Q: What surface does the binder cover on the target, the essential protein Yae1 N-terminal domain-containing protein from Dialister sp.?

The target sequence is: MELQKYKTEGMQEGIEIGMKQGMEKGMEKGMEKGMEKGMEKKGRTVIMNLLKLNMPIDNIAAATESPIPYVKEIAREAGYSV

The starting antibody Fv is: VH: QVQLQESGPGLVKPSETLSLTCTVSGGSITSIYYYWGWIRQPPGKGLEWIGSIFHGRATYYNPSLKSRVTISVDTSKNQFSLKMNSMTAADTAVYYCARANVGLGSYSSRDRSYPFDYWGQGTLVTVSS VL: QSALTQPPSVSGAPGQRVAISCTGSSANIGAGNNVHWYQQLPRTAPKLLIYGNNKRPSGVPDRFSGSQSGTSASLVITGLQPEDEADYFCQSYDITLEADVFGTGTKVTVL

Structure prediction before any mutation:
Amino acid sequence: MELQKYKTEGMQEGIEIGMKQGMEKGMEKGMEKGMEKGMEKKGRTVIMNLLKLNMPIDNIAAATESPIPYVKEIAREAGYSV
Amino acid sequence: QVQLQESGPGLVKPSETLSLTCTVSGGSITSIYYYWGWIRQPPGKGLEWIGSIFHGRATYYNPSLKSRVTISVDTSKNQFSLKMNSMTAADTAVYYCARANVGLGSYSSRDRSYPFDYWGQGTLVTVSS
Amino acid sequence: QSALTQPPSVSGAPGQRVAISCTGSSANIGAGNNVHWYQQLPRTAPKLLIYGNNKRPSGVPDRFSGSQSGTSASLVITGLQPEDEADYFCQSYDITLEADVFGTGTKVTVL
């Protein structure tokens, strides 16, 4: 997945010119953060679904291409014993 | 390309608190692919792991030191820090910050041993009155 | 006391082979925790030399090799060079101590 296409540096804003510039920067930064958080949330959701299916930690990490410590972190936050 | 640099005082009085900061460049301290750790070495002696932080939030401490150690992050500065209370002469050492690379670990969740692939230059902390 | 024990020193002439043992237990190496090795040149920070028992990071010469068997590990230096004179530490994780553990260290002297 190309991380470059999820990075944005622009924003929208108005007040006349000042508010438009502030909104443009805020929207561009908000959109970049939203894409990053969306990818993290989707990856986290898949890991949690596999935990609910009782898939072993090693298999979850392999299937999701996630680091084992990250899978363990998610498991602990969801109440699993790791 | 990634670089770690320790900063903080070189002299601490007995019973006082040590505060060190590690500034990281060339990589994010919130990455899920690395632990960020503190390791010390008394002069002429071996290496002792103090603790690590993972993902900017999960802290792990050497149980022998845990009661007086805190590791924290400042994500805006890409820094992580060590505080160690109640310093004594036995705590005189070179203090290193280092990165442990999860990608160089095994594919077994039983293997908790990750290599430290980048180290700061170290800072000598002397505990003396 | 120490979870990973190494000989205090080994020595060899240039071109010779030296081996450094790292003796652990069922609580660390024997529990499935891999061994990593560090070279520490005088007055410098440790540098990763071997990881995952036997793998070399980029830039480490192939005259350095590592192995693991049972509860122990070994670092071998062949074709010993004067610049190999340094301290060497093994590392693993100990499940009883709940800590990353480093070996007691070995000074390699080049004669």

A: It covers a mostly helical patch around P69. Target residues have no prefix here, while H: and L: mark the antibody's heavy and light chains, each numbered sequentially. H:Y35, H:F54, H:V102 and H:Y114 surround P69, and H:I32 and H:Y33 rest on P67. H:H55 hydrogen-bonds to E73, H:Y60 to R76, and H:S109 to D58 and K72. However plausible, these structures and the binding effects that follow are computed, not measured.

Q: Does combining H:Y33W, H:Y35G and H:S106N make the antibody bind better?

A: No, it is predicted to bind far worse. In the starting design, the two tyrosines cover P67 and P69, and H:S106 grazes I68. The mutant has no reliable pose. Losing a ring beside P69 may matter, but the three effects cannot be separated.

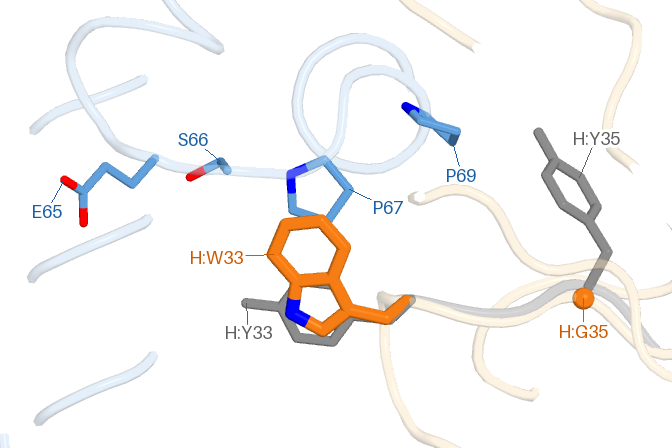
H:Y33W and H:Y35G are laid onto the earlier pose near E65, S66, P67 and P69, with old side chains gray, new ones orange and target residues blue. Each close-up shows one of several predicted models, with close polar atoms joined by dashes; the text goes by what most predictions agree on, which may be fewer bonds.

Q: Is binding enhanced by H:Y33N, H:F54Y and H:S109K together?

A: No, predicted binding is greatly diminished. The original residues touch three areas: P67, the helix from P69 to E73, and the surface around I57 and D58. With all three altered, the antibody cannot be placed with confidence, and no single substitution can be blamed.

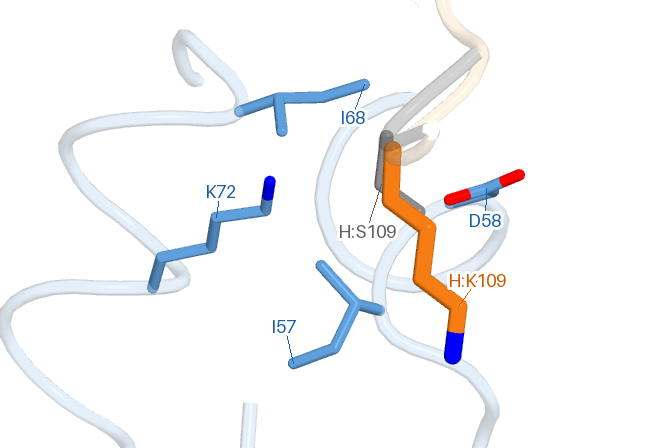
H:S109K is shown with target residues I57, D58, I68 and K72.

Q: Is the mutant with H:F54L, H:R112H and L:D100K worse than the current lead?

A: Yes, it is modelled as far worse, with no dependable pose. Of these residues, only H:F54 has steady contacts in the lead, against P69, Y70 and E73. Leucine lacks its flat aromatic face, although the two charge changes could also contribute.

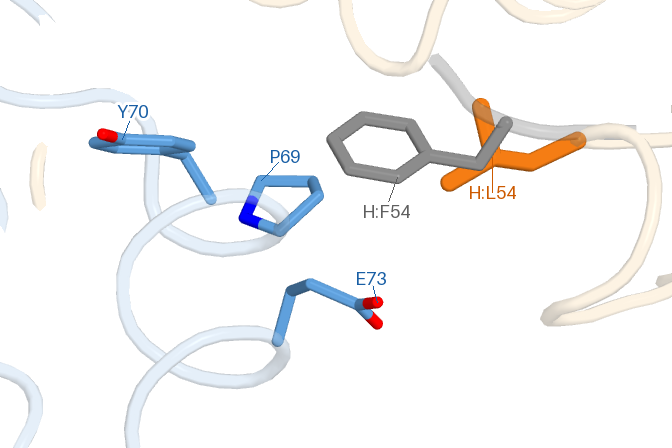
H:F54L is shown with target residues P69, Y70 and E73.

Q: Does H:Y35V alone improve binding?

A: No, predicted binding drops sharply. The tyrosine in CDR-H1 lies against P69, while the valine mutant has no convincing placement. Aromatic rings pack well on proline, and a short, branched side chain probably cannot supply that contact.

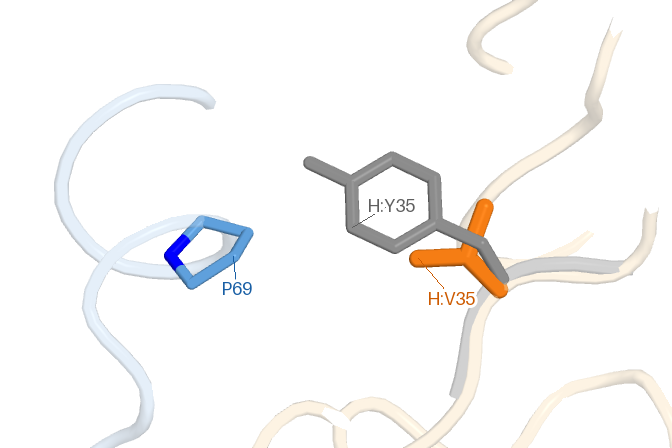
H:Y35V is laid onto the earlier pose beside target residue P69.

Q: Is binding enhanced by H:Y33E, H:Y35L and H:F54L?

A: No, it is diminished in the prediction, and the antibody sits differently. The three positions leave the patch around P67 and P69, with H:E33 now meeting V46, H:L35 meeting L53 and H:L54 meeting M55. This suggests that the rings, as a group, help select the site.

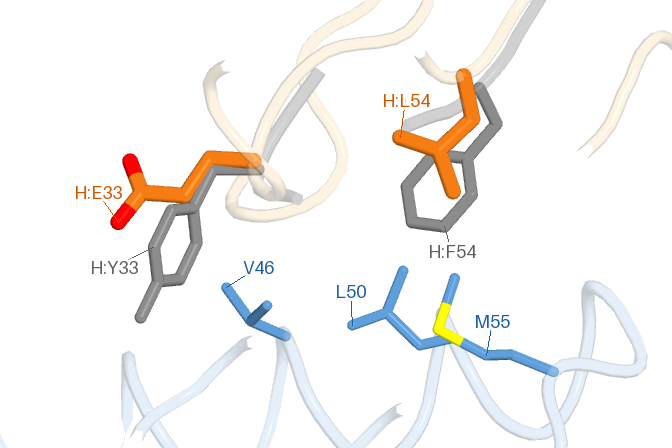
H:F54L and H:Y33E appear near V46, L50 and M55, with the old binder laid onto the new pose.

Q: Is H:Y35I worse at binding than the current lead?

A: Yes, it is predicted to be worse. Isoleucine only brushes P69, where tyrosine packs against it, so hydrophobicity alone seems insufficient. Elsewhere, H:R112 comes close to K72, bringing two positive charges together.

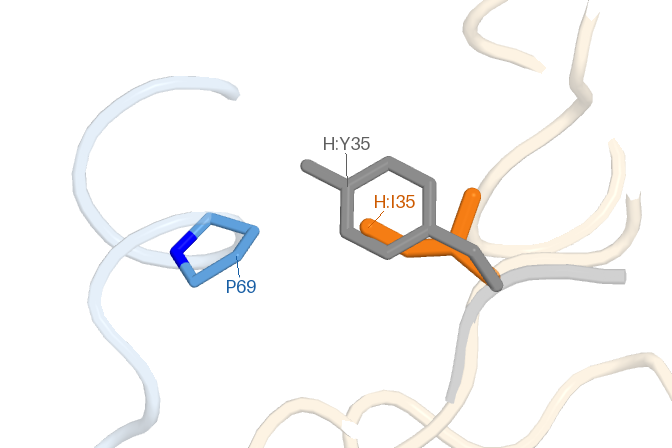
H:Y35I is shown with target residue P69.

Q: Do H:I32L, H:A58L and H:Y114V make it bind better?

A: No, computed binding is far worse. In the lead, H:I32 rests on P67 and Y70, H:A58 grazes E73, and H:Y114 presses on P69. Removing a ring from P69 is a possible cause, but the mutant offers no trustworthy pose to inspect.

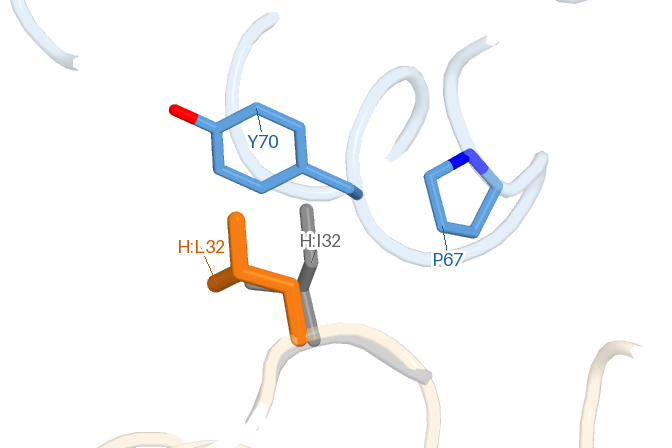
H:I32L is laid onto the earlier pose beside P67 and Y70.

Q: Is binding enhanced by H:Y35W, H:Y107L and H:S109Y?

A: No, it is predicted to be diminished. Tryptophan still covers P69, and H:L107 skims D58 and I68 as its predecessor does. H:Y109 keeps the backbone hydrogen bonds to D58 and K72 but loses serine's side-chain bond to D58 and its packing on I68, which may contribute.

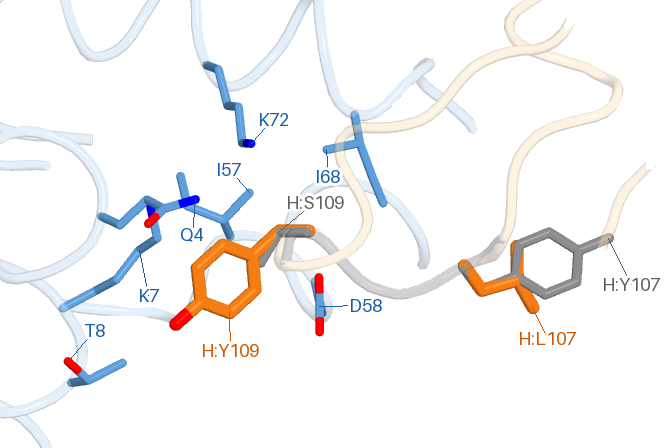
H:S109Y and H:Y107L appear with target residues including I57, D58, I68 and K72, with the old binder laid onto the new pose.

Q: Is H:I32R worse than the current lead?

A: Yes, its modelled binding is worse. Arginine still lies against P67 and Y70, though the pose shifts. The contacts do not explain the loss; a compact nonpolar side chain may simply suit those two rings better.

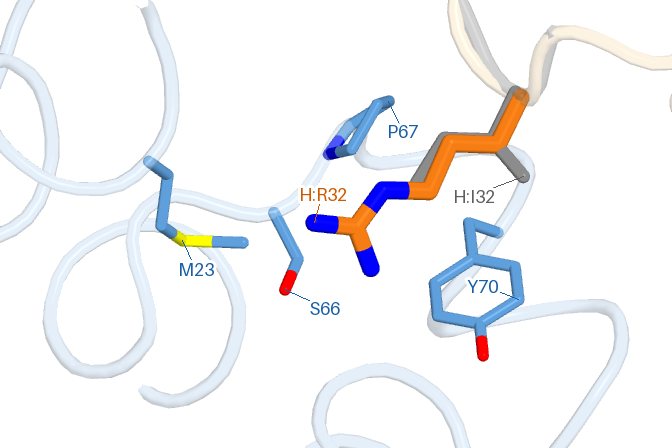
H:I32R appears near M23, S66, P67 and Y70, with the old binder laid onto the new pose.

Q: Does H:S109E improve binding?

A: No, predicted binding goes down. The backbone bonds survive, but the I68 packing is lost, and a hydroxyl bonded to D58 gives way to a negative charge beside that aspartate. H:R112 also approaches K72. Both like-charge pairings are probably unfavorable.

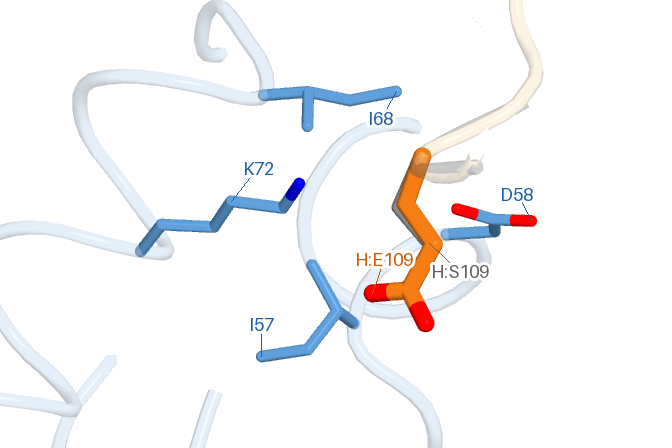
H:S109E is shown with target residues I57, D58, I68 and K72.

Q: Is binding enhanced by H:R112S?

A: Yes, predicted binding is enhanced, and this mutant becomes the current lead. The arginine in CDR-H3 has no stable target contact, whereas serine hydrogen-bonds to K72 in a shifted pose. A small, neutral hydroxyl likely suits that lysine better than another positive charge does.

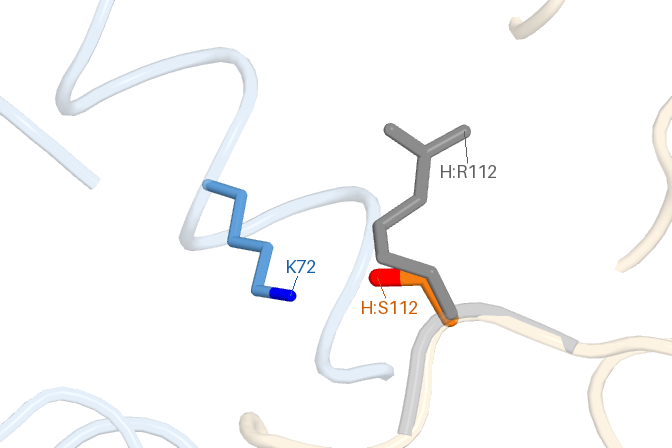
H:R112S appears beside K72, with the old binder laid onto the new pose.

Q: Does adding H:G103T, H:Y107G and H:S108H make binding worse than in that lead?

A: No, it is predicted to be better, and all three join H:R112S in the current lead. The pose shifts. H:T103, like the glycine, has no steady contact; H:G107 grazes I68 where tyrosine grazes D58; and H:H108 adds a light touch on I68 to one on D58. Such faint contacts do not explain the gain or single out a substitution.

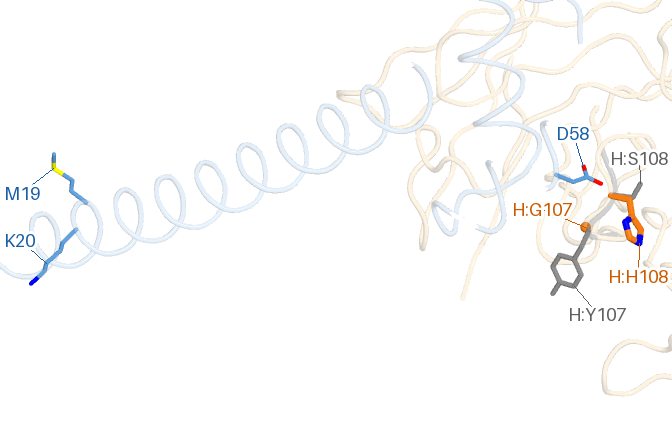
H:Y107G and H:S108H are shown with target residues M19, K20 and D58.

Q: Do H:Y35D, H:G107K and H:Y114A make it bind better?

A: No, expected binding falls steeply, and no reliable pose emerges. Both tyrosines that rest on P69 are gone, one replaced by a charge, and a long lysine replaces the glycine near I68. Uncovering the proline is a plausible cause, though it is not isolated here.

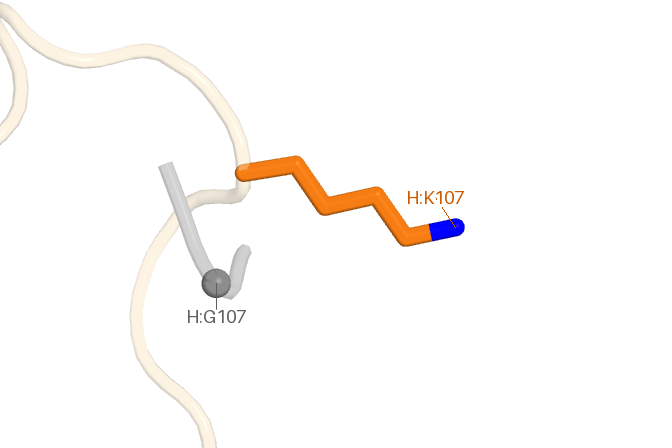
H:G107K is laid onto the earlier pose, with no target residue close enough to be drawn.

Q: Is binding enhanced by H:Y35F, H:Y60S and H:S109P?

A: No, it is diminished in the model. Phenylalanine keeps the P69 contact, but H:S60 loses tyrosine's hydrogen bond to R76. Proline retains packing and the backbone bond to K72, yet, lacking a hydroxyl and a backbone NH, no longer hydrogen-bonds to D58. Either polar loss could matter.

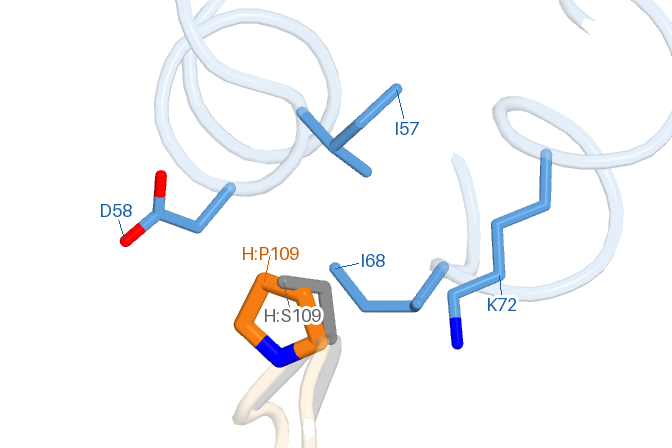
H:S109P is shown with target residues I57, D58, I68 and K72.

Q: Is H:F54W worse than the current lead?

A: Yes, it is predicted to be far worse. Phenylalanine fits against P69, Y70 and E73, while the tryptophan mutant has no credible placement. The larger double ring is probably too bulky for this spot on the helix.

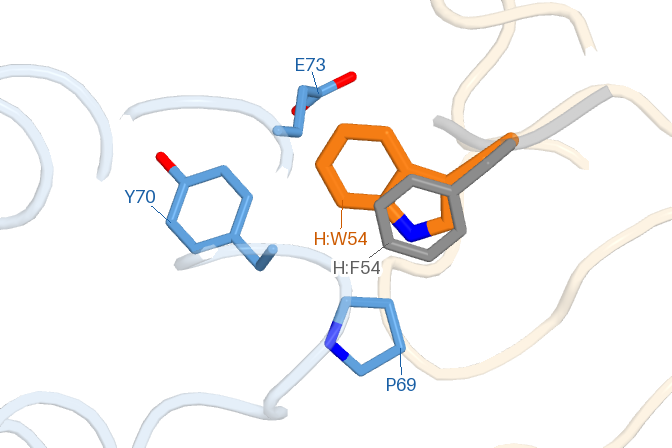
H:F54W is laid onto the earlier pose beside P69, Y70 and E73.

Q: Does H:Y35F by itself improve binding?

A: No, predicted binding stays about the same, so the lead keeps tyrosine. Both rings rest on P69, suggesting that the hydroxyl is dispensable. This also points to H:Y60S, H:S109P or both as the source of the loss when they accompany H:Y35F.

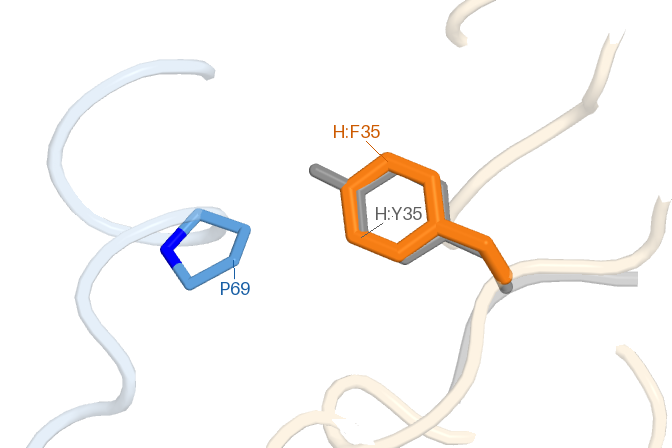
H:Y35F is shown with target residue P69.

Q: Is binding enhanced by H:Y35K, H:S109D and H:Y114I?

A: No, computed binding is greatly diminished, and the new contacts cannot be read with confidence. In the lead's arrangement, these substitutions would strip two rings from P69 and put an acid beside D58. Any of them could contribute.

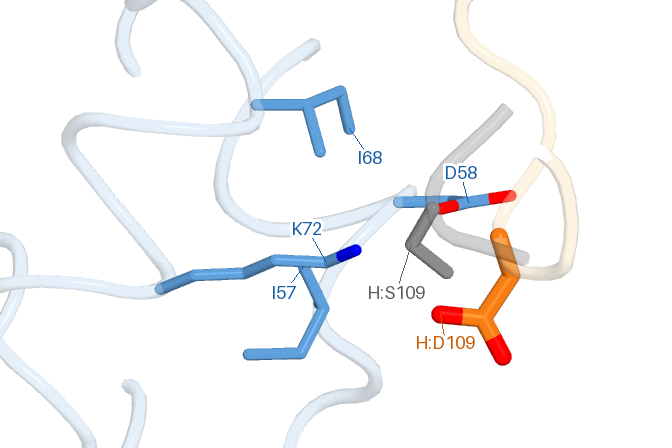
H:S109D is laid onto the earlier pose near I57, D58, I68 and K72.

Q: Is H:F54Y worse than the current lead?

A: No, it is predicted to be roughly equivalent, and phenylalanine stays. Tyrosine preserves the packing on P69, Y70 and E73 and adds a hydrogen bond to the backbone of Y70. That bond brings no clear gain, perhaps because the hydroxyl gives up water to form it.

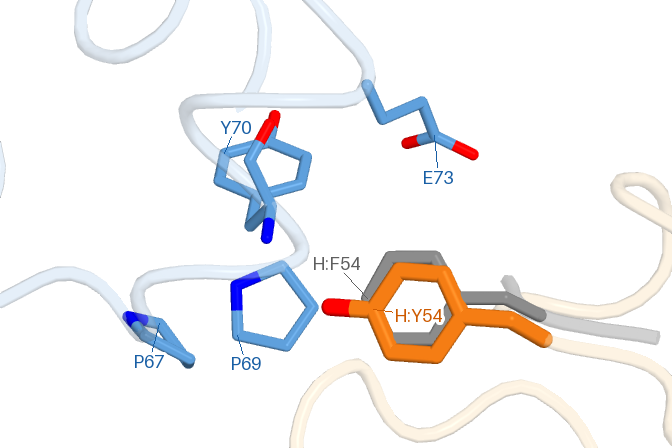
H:F54Y is shown with target residues P67, P69, Y70 and E73.

Q: Which design is best overall?

A: It is the one carrying H:G103T, H:Y107G, H:S108H and H:R112S. It is predicted to bind better than the starting antibody, with moderate confidence in its modelled interface.

Its sequence is: VH: QVQLQESGPGLVKPSETLSLTCTVSGGSITSIYYYWGWIRQPPGKGLEWIGSIFHGRATYYNPSLKSRVTISVDTSKNQFSLKMNSMTAADTAVYYCARANVTLGSGHSRDSSYPFDYWGQGTLVTVSS VL: QSALTQPPSVSGAPGQRVAISCTGSSANIGAGNNVHWYQQLPRTAPKLLIYGNNKRPSGVPDRFSGSQSGTSASLVITGLQPEDEADYFCQSYDITLEADVFGTGTKVTVL

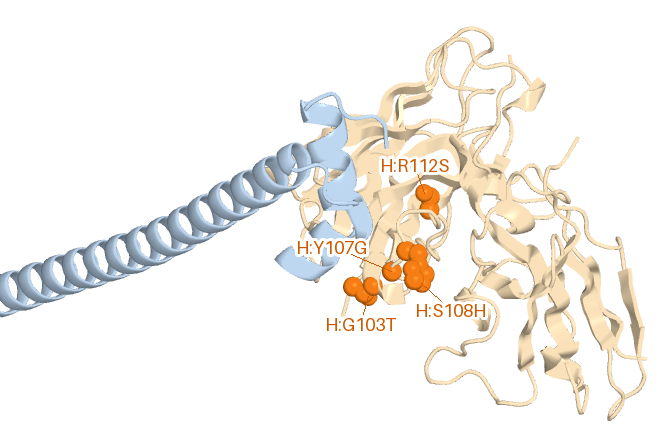
The whole final complex shows the target in pale blue and the binder in pale orange, with side chains that differ from the start as orange spheres.

Q: What does this target want from a binder?

A: The predictions favor aromatic rings around P69: tyrosine or phenylalanine at H:35 and H:54, supported by H:V102 and H:Y114, although the latter is only changed in combinations. Nonpolar H:I32 and H:Y33 cover neighboring P67. Around this core, they favor hydrogen-bond partners: small, neutral serines at H:109 for D58 and H:112 for K72, with H:H55 facing E73 and H:Y60 reaching R76.

They disfavor aliphatic replacements at H:35, tryptophan at H:54 and arginine at H:32, and they suggest keeping negative charge away from D58 and positive charge away from K72.